Mutational analysis of a nanobody against a DUF1795 domain-containing protein

The target was a DUF1795 domain-containing protein from a Planctomycetales bacterium: MPAQYEKQELRFQYPDNWTLADEQWDEWPHVVSVQSPSGAFWTVHSYPPGSDPQALTQEVLQTLRQEYGDVDSDVVVEDLLGNQAVGYGMDFYCLDFVVSAQTLAVTIGNATLLFVYQAEMREFGDLLPVFRAMMFSVAQSLP

The starting nanobody, numbered sequentially along its chain, was: EVQLVESGGGLVQAGGSLRLSCVASGIDVYFSWIAWYRQPPGNERDWVATIHLFVTRYADSVKGRFTVSRDNAKNTLYLQMNSLEPEDTATYYCWDGFNRIWGQGTLVTVSS

This is the structural model for those sequences.
């Protein structure tokens, strides 16, 4: 059975064996993250309208390059209930293994959402449907 | 096995500065949900700052004076504390929000 998260404008379902972290912040952005038992991450950031989705995903890519250096990237597009989320797929070395990550951002109604998720490269393909289901769950719950 | 080890505490005059370190093992500090807390003598632990990915948050009492950062190559977080006040006297702890693990703490004493 999936677990459910609901605070402020963020509402979504996630696997009940994943661990959730959040804090009750009065300031933007509102951030919630979940971690799989294998150490993969999925995070959603919520910003007020007027935030630029492209600027947010570019900041993620830039920050990862600053932290990890050599980051391979490609443009990624996903459809979330008729809303086009755009961003990057990214691959980089973390210690002795390759991490695959994606970042996507989209404005739906009065919220601008930024998603960032990652897993070890060999696991990423298996977890991608789970990451997408959680993104869909957030999008579905917005007005 | 997840472990967090704080260091860098000590005695400092009011108005001074200190930098605390939190060395992590068993986790990657960039993708982790890491926070600094402090426990003043005789009081409960108070939240100080959180870092996750590129988002940082600070308690109102430390905004503008404290800065959290990390060095992924050393798998280490830092808390830079400037303009220290006697009210900042506390044992400072790292916290990993996913594994729910505390470090052992490092004592900061700010004298007037």
């Amino acid at each position: 059975m999936p677990a459910q998260y609901e605070k402020q404008e963020l509402r979504f379902q996630y696997p009940d064996n994943w661990t959730l972290a959040d804090e009750q912040w009065d300031e933007w952005p509102h951030v919630v993250s979940v971690q799989s038992p294998s150490g993969a991450f999925w995070t959603v950031h919520s910003y007020p309208p007027g935030s630029d989705p492209q600027a947010l995903t570019q900041e993620v890519l830039q920050t990862l390059r600053q932290e990890y250096g050599d980051v391979d990237s490609d443009v990624v597009v996903e459809d979330l209930l008729g809303n086009q989320a755009v961003g990057y797929g990214m691959d980089f070395y973390c210690l002795d293994f390759v991490v695959s990550a994606q970042t996507l951002a989209v404005t739906i109604g009065n919220a601008t959402l930024l998603f960032v998720y990652q897993a070890e490269m060999r696991e990423f393909g298996d977890l991608l449907p789970v990451f997408r289901a959680m993104m869909f769950s957030v999008a579905q719950s917005l007005p | 096995e997840v472990q967090l080890v704080e260091s860098g505490g000590g005695l400092v005059q009011a108005g001074g500065s200190l930098r605390l370190s939190c060395v992590a093992s068993g986790i990657d500090v960039y993708f982790s949900w890491i926070a600094w807390y402090r426990q003043p003598p005789g009081n409960e632990r108070d939240w100080v700052a959180t870092i996750h990915l590129f988002v940082t948050r600070y308690a109102d009492s430390v905004k503008g004076r404290f800065t959290v950062s990390r060095d992924n190559a050393k798998n280490t977080l830092y808390l830079q504390m400037n303009s220290l006040e006697p009210e900042d006297t506390a044992t400072y702890y790292c916290w990993d929000g996913f594994n729910r693990i505390w470090g052992q703490g490092t004592l900061v004493t700010v004298s007037s």

All structures and binding effects described here were predicted by computation rather than measured.

1. The V55→G mutation removed a CDR2 side chain that rested against target P29 and V31. Predicted recognition of the target was far poorer than in the parent, the starting nanobody, which was kept. No reliable pose emerged; lost nonpolar contact and a more flexible loop may both have contributed.

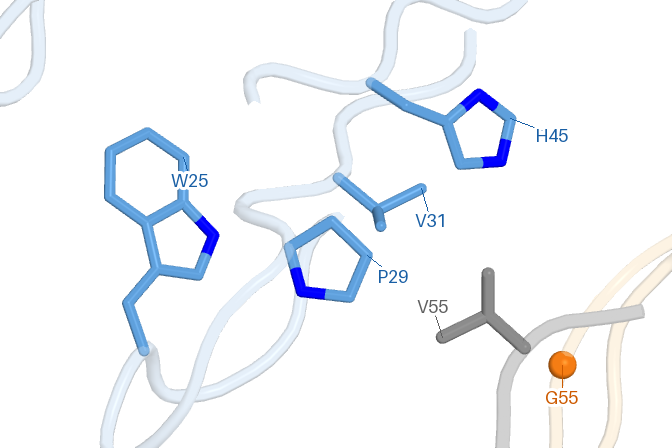
V55→G near target P29 and V31, with the old side chain gray, the new residue orange and target residues blue. In every panel, a dashed line is a polar contact in that particular model; only those that persist from model to model count as bonds in the text.

2. In S32→I/W33→I/F54→N, binder S32 had grazed target F41, W33 had covered a patch including A21, E23 and V31, and F54 had met H45, E59, V60 and L114. Modelled association was strongly disfavored relative to the parent. The binder could not be placed with confidence, plausibly because two aromatic anchors disappeared together.

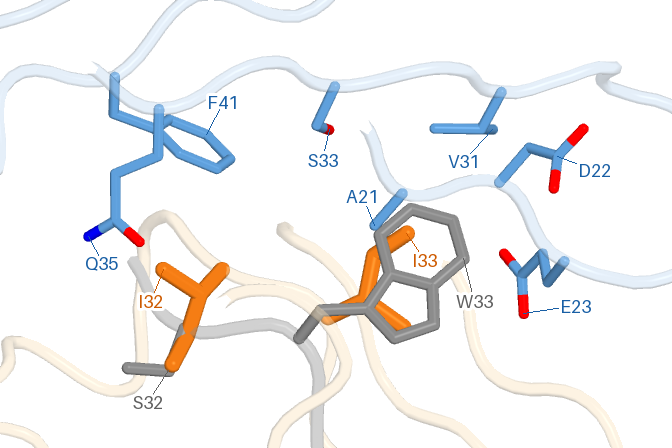
S32→I/W33→I near target A21, E23, V31 and F41.

3. S32→G alone altered the CDR1 residue at the edge of target F41. The binder was predicted to hold the target more tightly than the parent did, and became the new parent. Contact with F41 stayed marginal and did not explain the gain; glycine may have eased the loop's conformation.

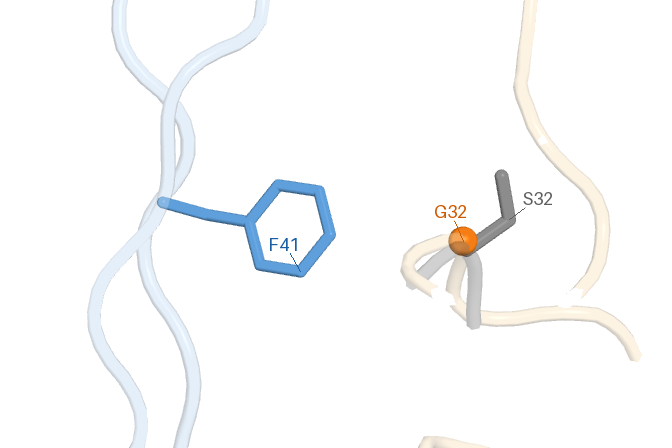
S32→G beside target F41.

4. R57→W/F98→L/R100→Q replaced binder R57, hydrogen-bonded to the target backbone at E27 and P29; F98, lying across target A21 and S33 to Q35; and R100, skirting L20. Versus the parent, this design was expected to be much the weaker binder. Without a dependable pose, the cause remained unresolved.

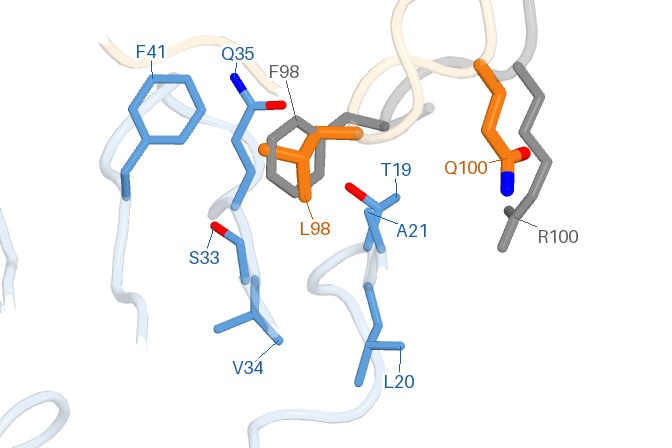
F98→L/R100→Q near target L20, A21, S33 and Q35.

5. F54→I exchanged a CDR2 ring that touched target H45, E59, V60, T63 and L114. Predicted recognition improved over the parent, and the mutation was carried forward. Isoleucine kept all these partners except H45, while binder F31 gained target L64. A compact, branched hydrophobe apparently fitted better against this helix.

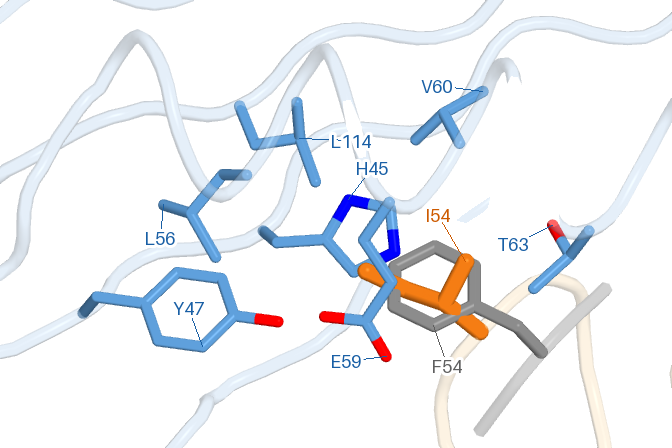
F54→I among target H45, E59, V60, T63 and L114.

6. G32→A/I54→V/F98→L changed the glycine near target F41, the isoleucine against the helix and L114, and the CDR3 ring spanning target T19 to A21, S33 to Q35 and F41. Computed association was heavily disfavored relative to the parent. Binder V54 no longer reached target L114, and L98 lost T19, suggesting that the smaller side chains underfilled their sites.

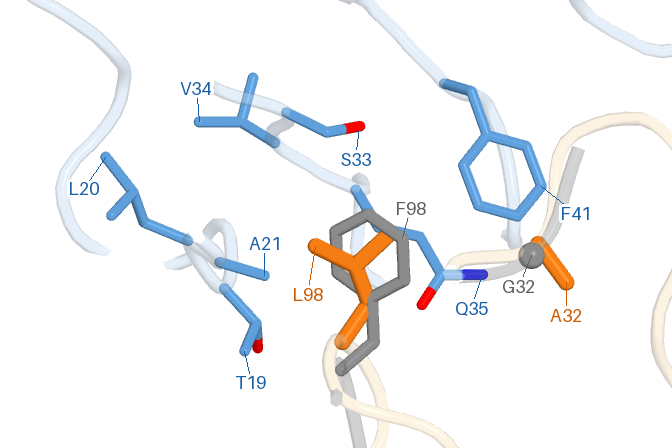
G32→A/F98→L near target T19, A21, Q35 and F41.

7. R57→K replaced a CDR2 arginine that lay against target W25 and E27 and bonded to the backbone from E27 to P29. The modelled binder held on about as tightly as the parent, which was retained. Lysine bonded to the target backbone at Q24, E27 and P29, while binder W47 gained Q24 and T50 lost E23. Either cationic donor seemed to suit this loop.

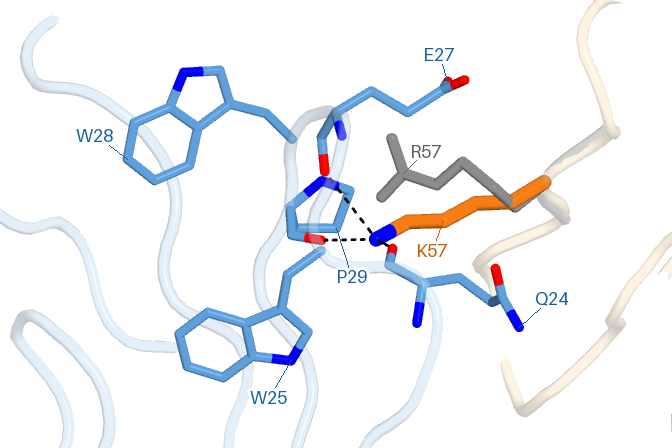
R57→K beside target Q24, W25, E27 and P29.

8. Before H52→D/L53→F/G97→L, binder H52 had touched target S33 and bonded to T43, L53 had met T43 and V116, and G97 had brushed L20 and A21. Versus the parent, this design was predicted to bind far more weakly. The pose shifted: D52 bonded to target H45, F53 met F41, L64 and Q118, and L97 reached E23. Added bulk may have displaced the binder, whose CDR1 lost hydrogen bonds to target T63 and Y68.

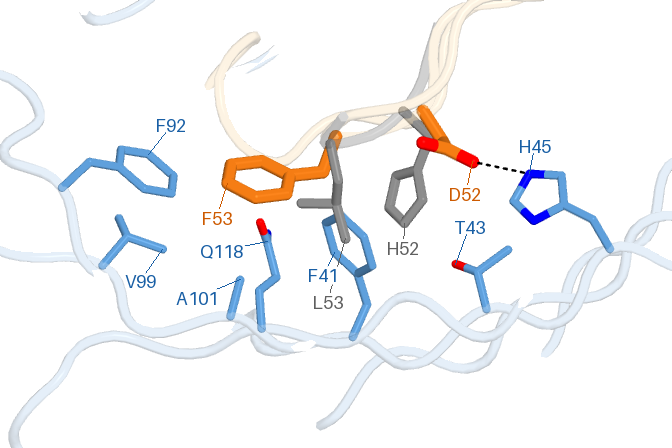
H52→D/L53→F near target F41, T43, H45 and Q118, with the old binder superimposed on the new pose.

9. T50→K changed a CDR2 threonine that hydrogen-bonded to target E23 and touched W25. Computed recognition was much poorer than in the parent. Lysine formed a salt bridge with E23, but binder H52 lost packing against target S33 and T43, and V55 against V31. Accommodating the long side chain probably cost more than the charge pair returned.

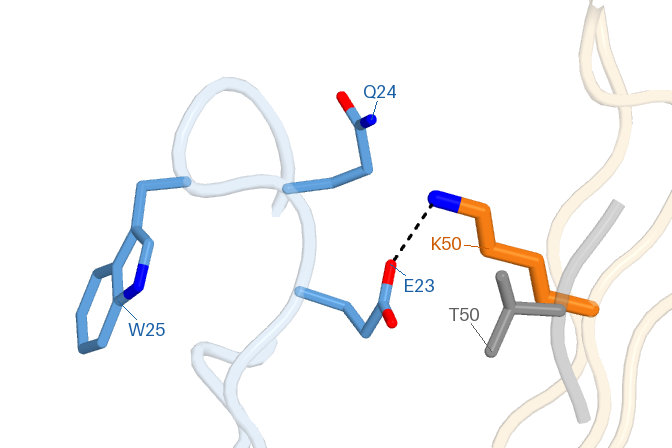
T50→K beside target E23, Q24 and W25.

10. Y30→F/R57→K/G97→A altered a tyrosine bonded to target T63 and resting on L64, E67 and Y68, the arginine at the target's E27 loop, and the glycine near L20 and A21. Predicted association was favored over the parent, which this design replaced. Binder F30 kept the helix contacts without the hydrogen bond, K57 bonded to the loop backbone, A97 made only glancing contact, and framework R70 gained packing against target E67. Since R57→K alone had been neutral, the gain probably involved F30 or A97, though neither was isolated.

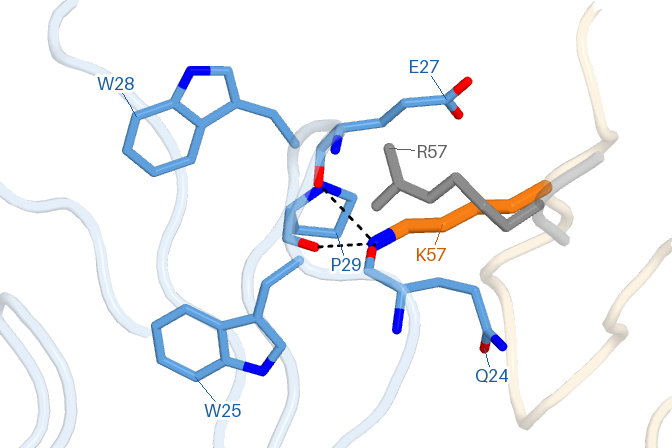
R57→K near target Q24, E27 and P29.

11. F30→W/F98→Y/R100→E changed the binder rings lying on the target's T63 to Y68 helix and on its strands around A21 and S33, plus the arginine grazing L20. The binder was expected to hold on far more loosely than the parent. W30 bonded to target E67, Y98 bonded to S33 but lost T19 and L20, and E100 found no stable partner. The new hydrogen bonds may not have repaid the cost of burying polar groups.

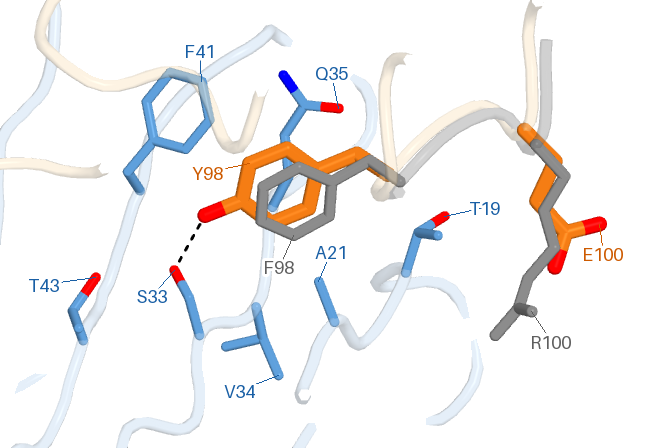
F98→Y/R100→E near target T19, A21, S33 and Q35.

12. F31→H replaced a CDR1 ring nestled against target F41, F92 and Q118. Versus the parent, this design was computed to be much the weaker binder. Histidine kept F41 and hydrogen-bonded to Q118 but lost F92, suggesting that a smaller, polar ring poorly matched this aromatic site.

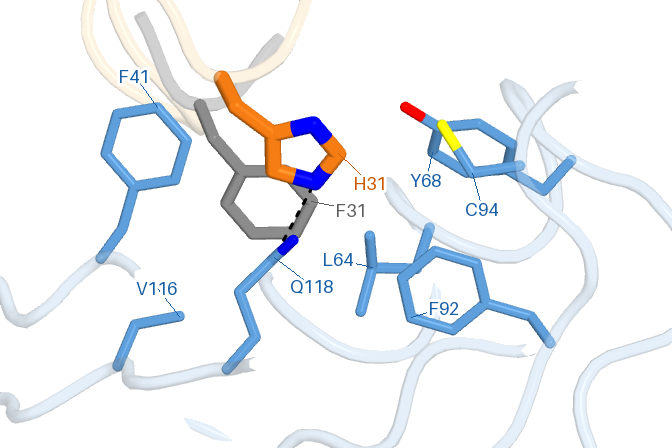
F31→H among target F41, F92 and Q118.

13. F31→W enlarged the same ring beside target F41, F92 and Q118. Predicted recognition roughly equalled that of the parent, which was kept. Tryptophan traded target F92 for L64 and V116 and bonded to Y68, while binder D28 lost its own bond to Y68. Gains and losses apparently cancelled.

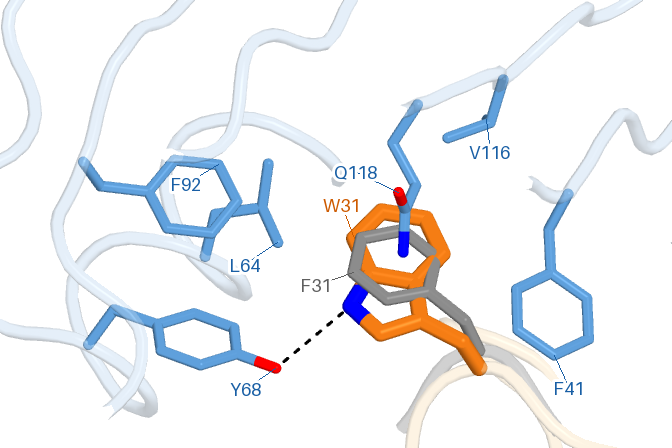
F31→W among target F41, L64, Y68, F92 and V116.

14. F31→L/G32→D/A97→S altered that ring again, along with the glycine bordering target F41 and the alanine near L20, A21 and E23. Modelled association was disfavored relative to the parent. Binder L31 retained only F41, D32 stayed peripheral, and S97 bonded to target E23. Reduced packing at position 31 was a plausible cause, though not an isolated one.

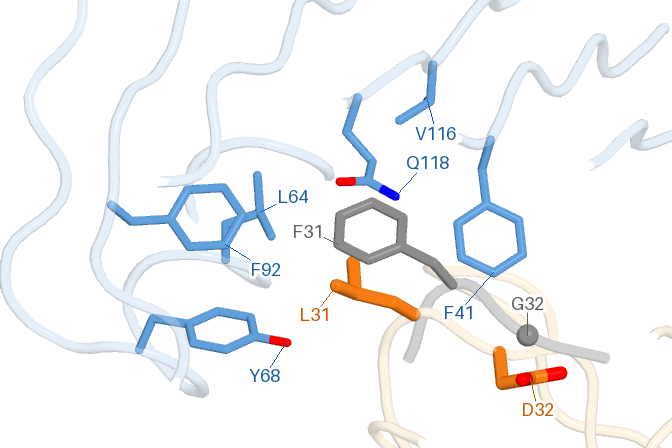
F31→L/G32→D near target F41, F92 and Q118.

15. L53→K placed a charge where a CDR2 leucine had met target T43 and V116. The binder was predicted to hold on much more loosely than the parent. Lysine kept V116 and bonded to T43, so contacts alone did not explain the decline; stripping water from an unpaired charge was the likely penalty.

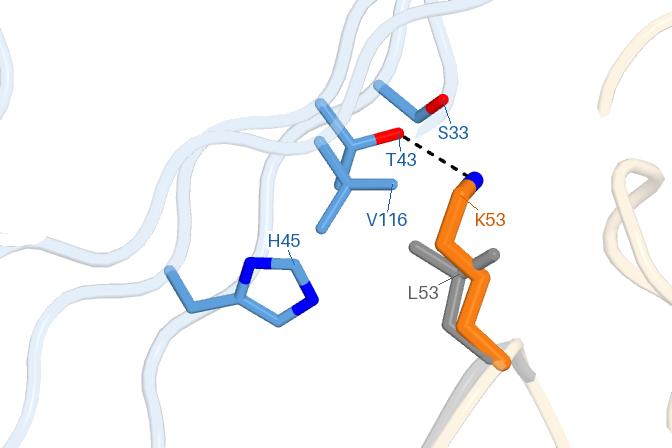
L53→K beside target T43 and V116.

16. F31→L/L53→V/F98→Y changed the binder residues facing, respectively, target F41, F92 and Q118; T43 and V116; and the strands around A21 and S33. Versus the parent, this design was expected to bind far more weakly. L31 kept only target F92, V53 merely grazed T63, and Y98 bonded to S33 but lost T19, L20 and V34. Thinner packing across these sites probably added up.

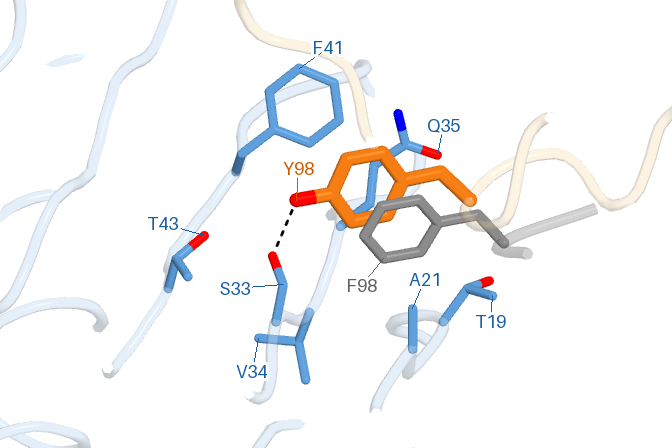
F98→Y near target T19, S33, V34 and F41.

The best design overall was design 10, which carried Y30→F/S32→G/F54→I/R57→K/G97→A. Its interface was modelled with confidence, and its predicted binding was far better than that of the starting nanobody.

Its sequence was: EVQLVESGGGLVQAGGSLRLSCVASGIDVFFGWIAWYRQPPGNERDWVATIHLIVTKYADSVKGRFTVSRDNAKNTLYLQMNSLEPEDTATYYCWDAFNRIWGQGTLVTVSS

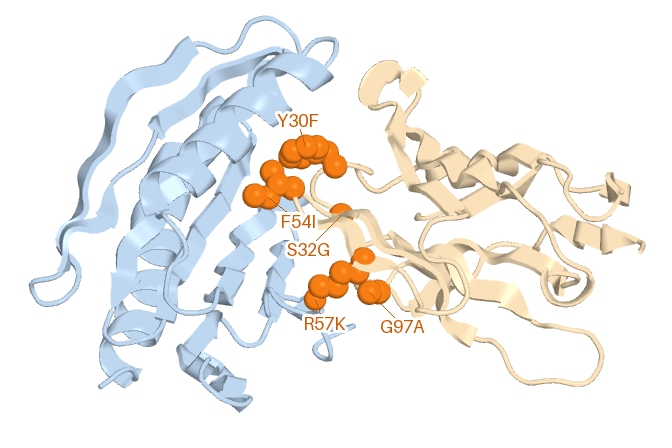
The final complex, with the target pale blue, the binder pale orange and side chains differing from the start shown as orange spheres.

The predictions favored closely fitted hydrophobic side chains on the target's strands and adjoining helix. Binder F30 and I54 covered the helix, a large aromatic residue (F or W) at position 31 met target F41, and L53 lay against T43 and V116. Binder W33 and F98 spanned the strands around target A21 and S33, although both were varied only alongside other mutations. The models also favored G32, V55 and T50 in the binder, and accepted lysine or arginine at position 57 to bond with the target's loop backbone. They disfavored lysine at binder positions 50 and 53, histidine at 31 and glycine at 55. A new hydrogen bond or salt bridge generally failed to compensate for lost packing.